The binder covered a largely helical surface on the 5'-3' exonuclease domain of thermostable DNA polymerase I from Thermus thermophilus. Nonpolar side chains shared this surface with glutamines and with charges of both signs.

Target sequence: RPEQWVDYRALAGDPSDNIPGVKGIGEKTAQRLIREWGSLENLFQHLDQVKPSLREKLQAGMEALALSRKLSQVHTDLPLEVDFG

Starting minibinder, 94 residues: SEENHKNLVRVMKEIARQLKEKGLREQSRELRRIVRRFEREFKKVRGNKRKEKRVFRRTRRRLRRYLRKHKSKLSRQIIILLRMAIGWIGHVAQ

Here is the predicted structure of the unmutated complex.
């Protein structure tokens, strides 16, 4: 679940935290992708099953995903409850 | 294709940058060596789709070996990014 939130935010982005996300992929699409595939890792293992237009956005956004995942990571020694909010 | 070549170079360079930032200089250097080899090999076969796919497959094999060699020192995040790239190359090279 925590990794799913990181993956979701890496796709959708968060301009307030300077997380760019993937161009052309918004919150609804990011939610659907994570629910359907479970993770970015699994999504990228099955790109042949993704619609061509969405696949091209993901492929073009791989550098942005690498950066956004790093920025979305939260290291905490504090109590933490993480949901989609 | 040319776009796929550019995308792979960009993501691999970003991963190498993150490795260097975390002090994993040897891992970063080895990954950058794979990038340079990929760029050189792709340039030689640019425009030939069948040979381009062979270069992608060869690079995927090098990344798999790299991951196996360095896995114990790599963070979970880096391992995930590498597996994403490896999976994507598998799709591109078909």
């Amino acid at each position: 679940r925590p990794e799913q939130w990181v993956d979701y935010r890496a796709l959708a982005g968060d301009p307030s935290d300077n997380i760019p996300g993937v161009k052309g992929i918004g919150e609804k699409t990011a939610q659907r992708l994570i629910r359907e595939w479970g993770s970015l890792e699994n999504l990228f293992q099955h790109l042949d099953q993704v619609k061509p237009s969405l696949r091209e956005k993901l492929q073009a956004g791989m550098e942005a995903l690498a950066l956004s995942r790093k920025l979305s990571q939260v290291h905490t020694d504090l109590p933490l409850e993480v949901d989609f909010g | 294709s040319e776009e796929n070549h550019k995308n792979l170079v960009r993501v691999m360079k970003e991963i190498a940058r993150q490795l260097k930032e975390k002090g994993l200089r040897e891992q970063s250097r080895e990954l950058r060596r794979i990038v340079r080899r990929f760029e050189r090999e792709f340039k030689k076969v640019r425009g030939n789709k069948r040979k381009e796919k062979r270069v992608f497959r060869r690079t995927r094999r090098r990344l798999r070996r790299y991951l196996r060699k360095h896995k114990s020192k790599l963070s979970r995040q880096i391992i995930i990014l590498l597996r994403m790239a490896i999976g994507w190359i598998g799709h591109v090279a078909q």

All structures and effects on binding described here were computed, not measured.

The binder's first helix ran along target residues from Gln59 to Lys70. Its fourth helix set Met84 and Trp88 against a nonpolar patch that included the target's Phe44, Leu47, Met62 and Leu65. A script chose the substitutions and made each mutant from the best design so far, called the template.

## Mutant 1: Gln77 to Asp

Changing Gln77 to Asp, in the fourth helix, improved predicted binding. The glutamine had simply rested against the target's Gln73. Aspartate kept that contact, added a hydrogen bond to it and formed a salt bridge with target Arg69, so a negative charge plausibly suited this basic neighbourhood. Farther away, binder Trp88 gained a hydrogen bond to target Gln59. This mutant became the template.

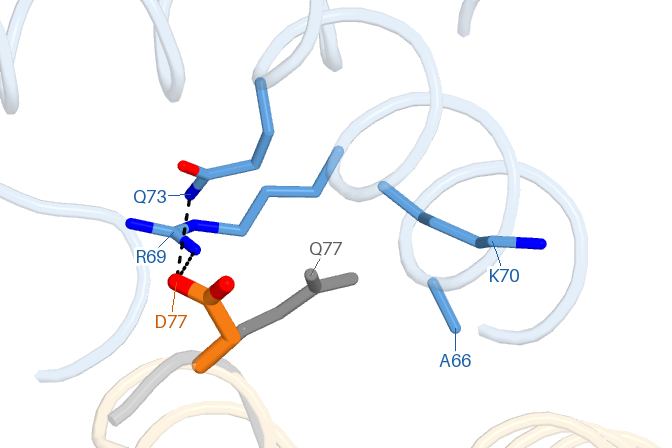
Gln77 to Asp, with the old side chain in gray, the new one in orange, and target residues Ala66, Arg69, Lys70 and Gln73 in blue. Each close-up shows one of several predicted models, with close polar atoms joined by dashes; the text counts only contacts that most of the models share.

## Mutant 2: Gln18 to Phe

With Gln18 changed to Phe, the design was predicted to bind far worse. This first-helix glutamine had hydrogen-bonded to the backbone of target Ala66 and lain against Lys70. A phenyl ring is bulkier and cannot make that bond, but the mutant could not be placed reliably on the target, so the cause remained uncertain.

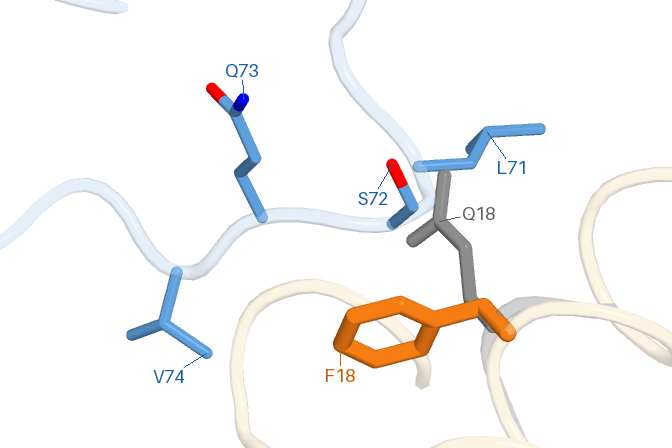
Gln18 to Phe, with the template laid onto the mutant's pose, beside target Leu71, Ser72, Gln73 and Val74.

## Mutant 3: His91 to Gln

The substitution His91 to Gln reduced predicted binding. Near the end of the fourth helix, histidine had lain against the target's Leu47, Asp48 and Arg55. Glutamine instead met target Gln45 and hydrogen-bonded to the backbones of Gln45 and Asp48, while binder Asp77 lost its salt bridge. The new polar bonds apparently did not repay the loss of the ring's packing.

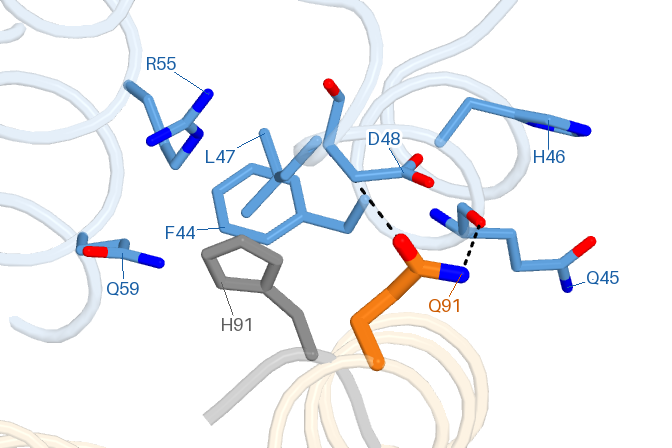
His91 to Gln among target residues including Gln45, Leu47, Asp48 and Arg55.

## Mutant 4: Gln18 to Ile, Gly87 to Val

Gln18 to Ile together with Gly87 to Val left the design far less likely to bind, by the model. No dependable arrangement of the complex emerged. Isoleucine could not supply the hydrogen bond to target Ala66, and valine added bulk in the fourth helix where glycine had only grazed target Phe44 and Gln45. Either could have been responsible.

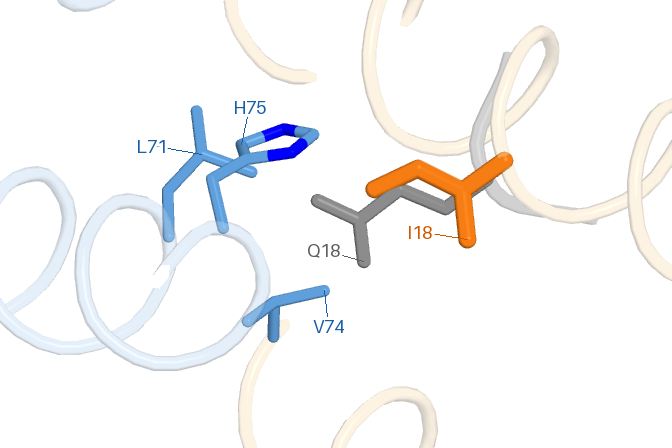
Gln18 to Ile, with the template laid onto the mutant's pose, beside target Leu71, Val74 and His75.

## Mutant 5: Arg76 to Tyr, Gly87 to Asn

Predicted binding fell steeply when Arg76 to Tyr was paired with Gly87 to Asn, and the binder's placement was again uncertain. Arg76, in the fourth helix, had no lasting target contact in this template. Suspicion therefore fell on crowding of the asparagine against target Phe44 and Gln45, although the two substitutions were not separated.

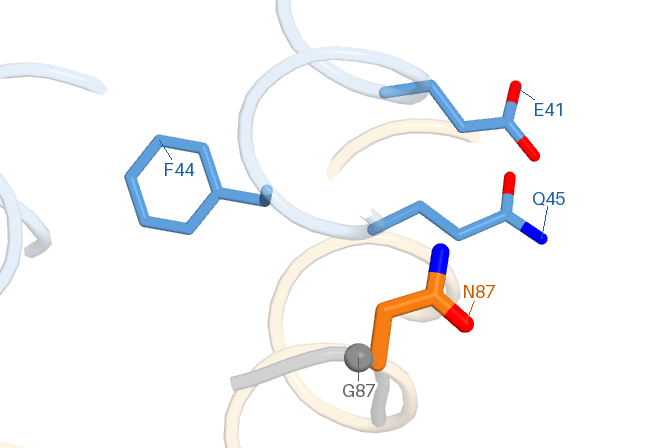
Gly87 to Asn beside target Glu41, Phe44 and Gln45.

## Mutant 6: Trp88 to Phe, His91 to Phe

The mutant carrying Trp88 to Phe and His91 to Phe was predicted to bind better. Phe88 stayed against target Gln59 and Met62, giving up the tryptophan's contact with Leu47 and its hydrogen bond to Gln59. Phe91 kept the histidine's target partners, Leu47, Asp48 and Arg55, and also reached Gln59. Binder Met84 now met target Met62.

Two phenyl rings may have fitted this partly nonpolar patch more closely, though neither could be credited alone. Both passed into the template.

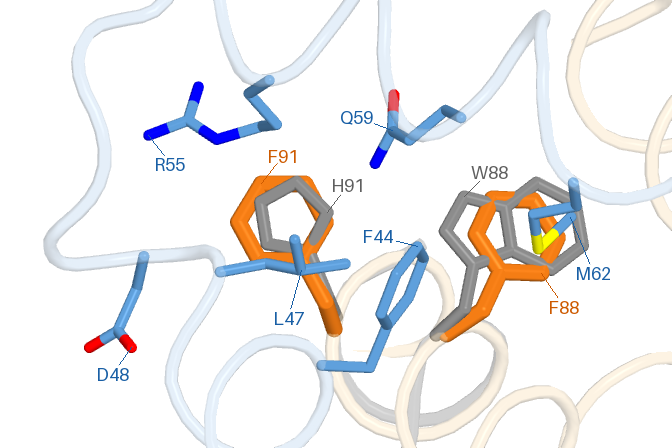
Trp88 to Phe and His91 to Phe with target Phe44, Leu47, Asp48, Arg55, Gln59 and Met62.

## Mutant 7: Arg64 to Gln

Arg64 to Gln brought a slight improvement in predicted binding. Neither side chain at this position in the third helix made a persistent contact with the target, so the interface offered no explanation. The substitution was carried forward.

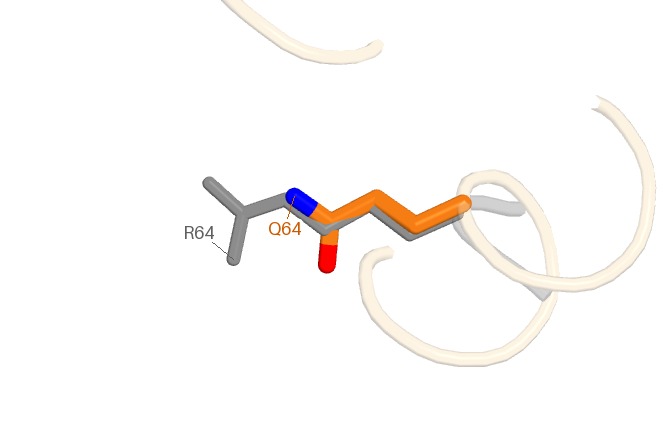
Arg64 to Gln, with no target residue near enough to be drawn.

## Mutant 8: Asn4 to Tyr, Arg10 to Lys

Two first-helix substitutions, Asn4 to Tyr and Arg10 to Lys, made binding less likely by the model. Tyrosine leaned on target Gln59, which asparagine had scarcely reached, and hydrogen-bonded to Glu56. Lysine kept the arginine's contact with target Glu63. However, binder Asn7 traded its bond to the backbone of target Gln59 for one to the side chain, and stopped packing against it. That disturbance may have outweighed the gains.

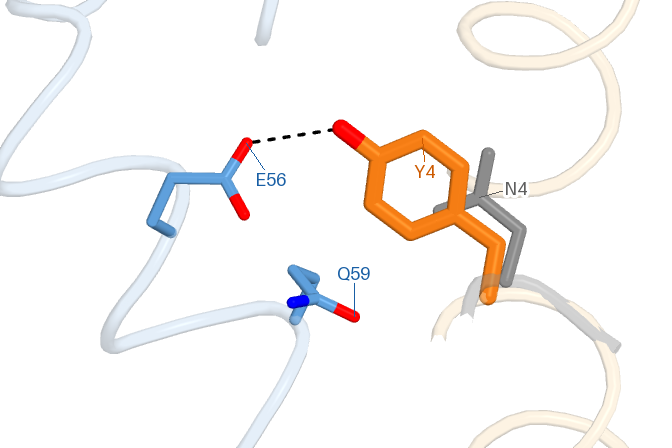
Asn4 to Tyr beside target Glu56 and Gln59.

## Mutant 9: Gly87 to Ser

Gly87 to Ser, made alone, greatly reduced predicted binding. Serine pressed on the target's Phe44 and Gln45, which glycine had only brushed, and binder Met84 exchanged target Met62 for Leu40. Taken with the valine and asparagine mutants, this suggested that the helix passed too close to the target to accept even a small side chain.

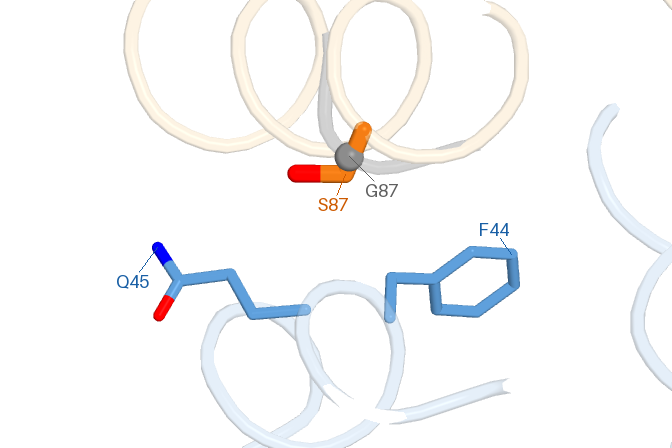
Gly87 to Ser beside target Phe44 and Gln45.

## Mutant 10: Asn7 to Ala, Phe91 to Leu

Combining Asn7 to Ala with Phe91 to Leu gave a design predicted to bind far worse, with no trustworthy position on the target. Alanine removed the amide that had bonded to the backbone of target Gln59. Leucine removed the flat ring that had covered target Leu47, Asp48 and Arg55. The share of each loss was unknown.

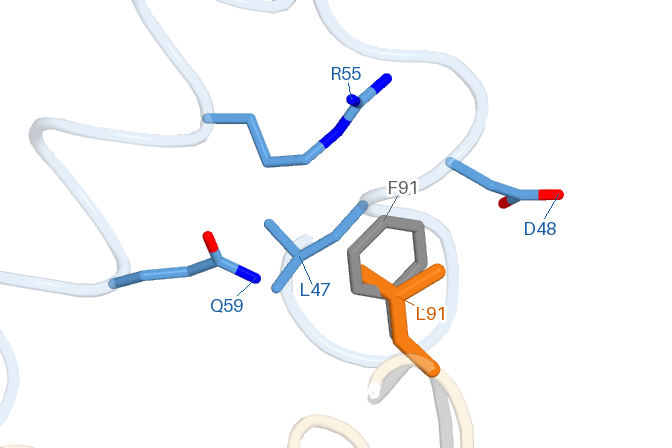
Phe91 to Leu with target Leu47, Asp48, Arg55 and Gln59.

## Mutant 11: Arg10 to His

After Arg10 was changed to His, predicted binding was essentially unchanged. Histidine lay against target Glu63 as arginine had, suggesting that this contact did not depend on a long, positively charged side chain. The template retained arginine.

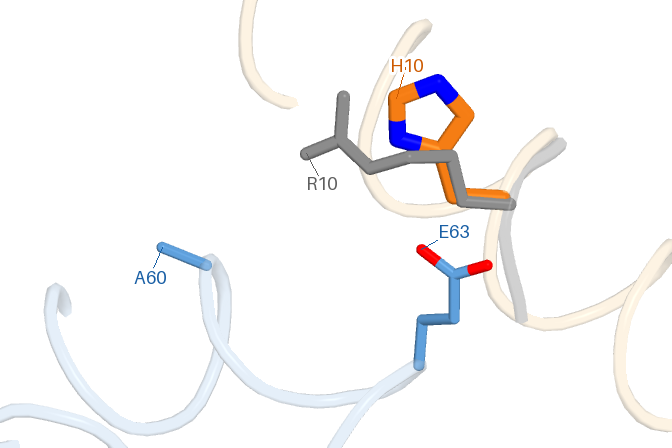
Arg10 to His beside target Ala60 and Glu63.

## Mutant 12: Val11 to Ala

Shortening Val11 to Ala weakened predicted binding. From the first helix, valine had spanned the target's Met62 and Glu63, whereas alanine reached only Met62. Binder Met84 also lost touch with that methionine, so the smaller side chain probably left the packing around it looser.

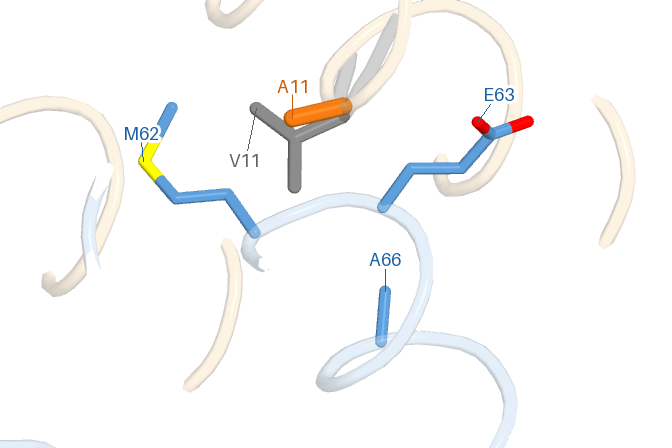
Val11 to Ala with target Met62, Glu63 and Ala66.

## Mutant 13: Glu14 to Met

The Glu14 to Met mutant was much less likely to bind, by the model. Glutamate had lain against target Glu63 despite their like charges. Methionine removed that apparent repulsion and settled on target Ala66, but the first helix lost other contacts: Asn7 no longer packed against target Gln59, Arg10 left target Glu63, and Gln18 lost its bond to the target backbone. The glutamate may have helped to keep this helix seated.

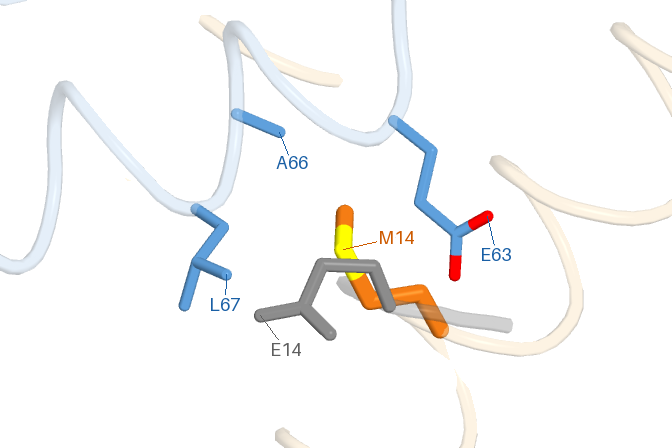
Glu14 to Met with target Glu63, Ala66 and Leu67.

## Mutant 14: Lys22 to Glu, Phe88 to Gln

Predicted binding was reduced by the pairing of Lys22 to Glu with Phe88 to Gln. The first-helix lysine had made no lasting target contact, and glutamate only skimmed the oppositely charged target Lys70. Gln88 kept target Gln59 and Met62 and added Leu47, but it placed a polar amide in largely nonpolar surroundings. Loss of the ring was a plausible cause, though not an isolated one.

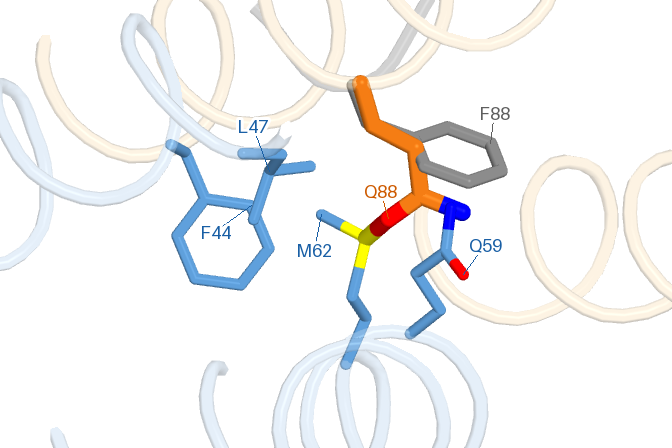
Phe88 to Gln with target Phe44, Leu47, Gln59 and Met62.

## Mutant 15: Arg10 to His, Glu21 to Tyr

With Arg10 to His and Glu21 to Tyr, the design was predicted to bind far worse and could not be positioned with confidence. Because the histidine had been neutral alone, the tyrosine was the likelier cause. It removed the carboxylate through which Glu21, in the first helix, had formed a salt bridge with target Lys70.

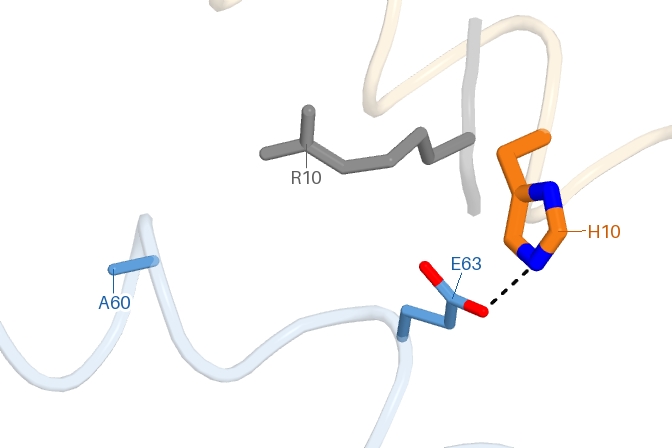
Arg10 to His with target Ala60 and Glu63.

## Mutant 16: Leu8 to Val

Leu8 to Val caused a large drop in predicted binding. Both side chains made only glancing contact with target Met62, so the local contacts did not explain it. Elsewhere, binder Arg76 lost a salt bridge to target Glu3, and Asp77 lost its hydrogen bond to target Gln73. Valine, shorter and less suited to a helix, may have altered the binder's own packing.

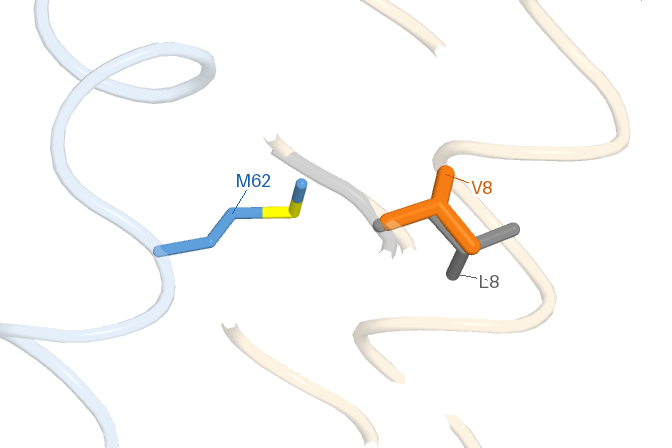
Leu8 to Val beside target Met62.

## Mutant 17: Leu63 to Val, Ile80 to Val

Leu63 to Val and Ile80 to Val together made the design more likely to bind, by the model. Binder position 63, in the third helix, had no regular target contact before or after. Val80, in the fourth, kept the isoleucine's contact with target Arg69 and added Glu41, although binder Asp77 lost its bond to target Gln73. The smaller side chain may have allowed a closer approach, but neither substitution was tested alone. Both entered the template.

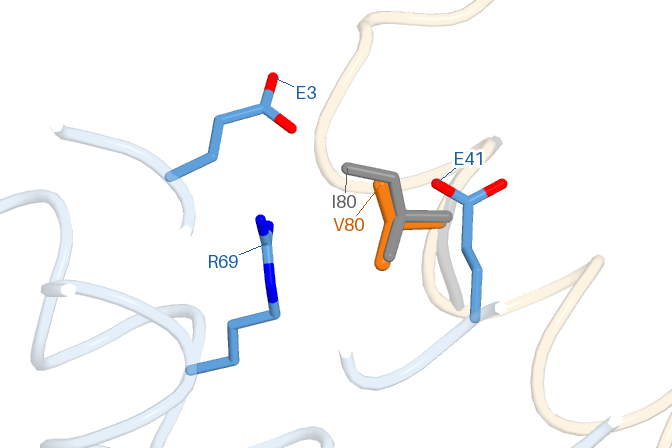
Ile80 to Val with target Glu3, Glu41 and Arg69.

## Mutant 18: Phe88 to Leu

Changing Phe88 to Leu sharply reduced predicted binding. Leucine touched the same target residues, Gln59 and Met62, and binder Asp77 even regained its bonds to target Arg69 and Gln73, so the contacts did not account for the result. Since both leucine and glutamine appeared in poorer designs, the position seemed to call for an aromatic shape more than for hydrophobicity alone.

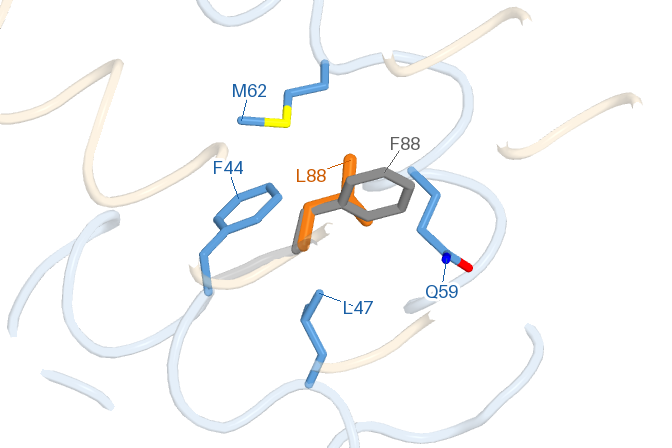
Phe88 to Leu with target Phe44, Leu47, Gln59 and Met62.

## The resulting design

The best design was mutant 17, which had a confidently modelled interface and was predicted to bind far better than the start. It carried Leu63 to Val, Arg64 to Gln, Gln77 to Asp, Ile80 to Val, Trp88 to Phe and His91 to Phe.

Final sequence: SEENHKNLVRVMKEIARQLKEKGLREQSRELRRIVRRFEREFKKVRGNKRKEKRVFRRTRRRVQRYLRKHKSKLSRDIIVLLRMAIGFIGFVAQ

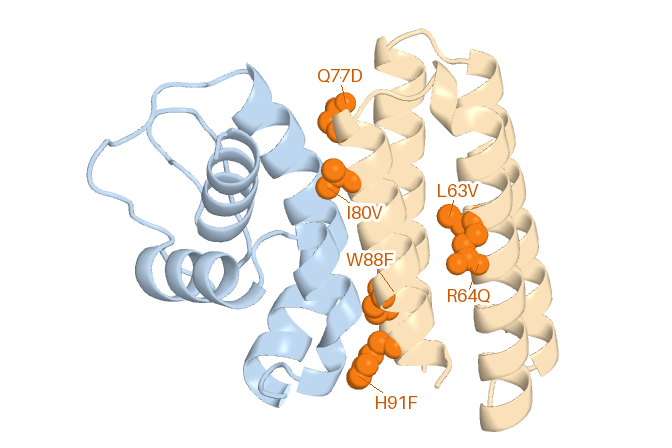
The final complex, with the target in pale blue, the binder in pale orange and the side chains that differ from the start as orange spheres.

In the fourth helix, the predictions favored phenyl rings at 88 and 91, the former against target Gln59 and Met62, the latter against Leu47, Asp48 and Arg55. They also favored glycine at 87, and accepted valine at 80. Met84 and Leu81, never varied, covered target Phe44, Leu65 and Ala66, while Arg76 and Arg83 paired with the acidic site formed by target Glu3 and Glu41. Aspartate was preferred to glutamine at 77, although its contacts did not persist in the final complex.

In the first helix, the favored designs kept amides at 7 and 18 for the backbone of target Gln59 and Ala66, valine at 11 over target Met62 and Glu63, and a carboxylate at 21 for target Lys70. The evidence for 7 and 21 came only from paired substitutions. Position 10 tolerated either arginine or histidine.

The predictions argued against adding a side chain at 87, removing the ring at 88 or 91, putting a hydrophobic residue at 18, shortening Leu8 or Val11, and exchanging Glu14 for methionine. On this surface, extra contacts were not enough, and the model appeared to favor those that left both helices closely seated.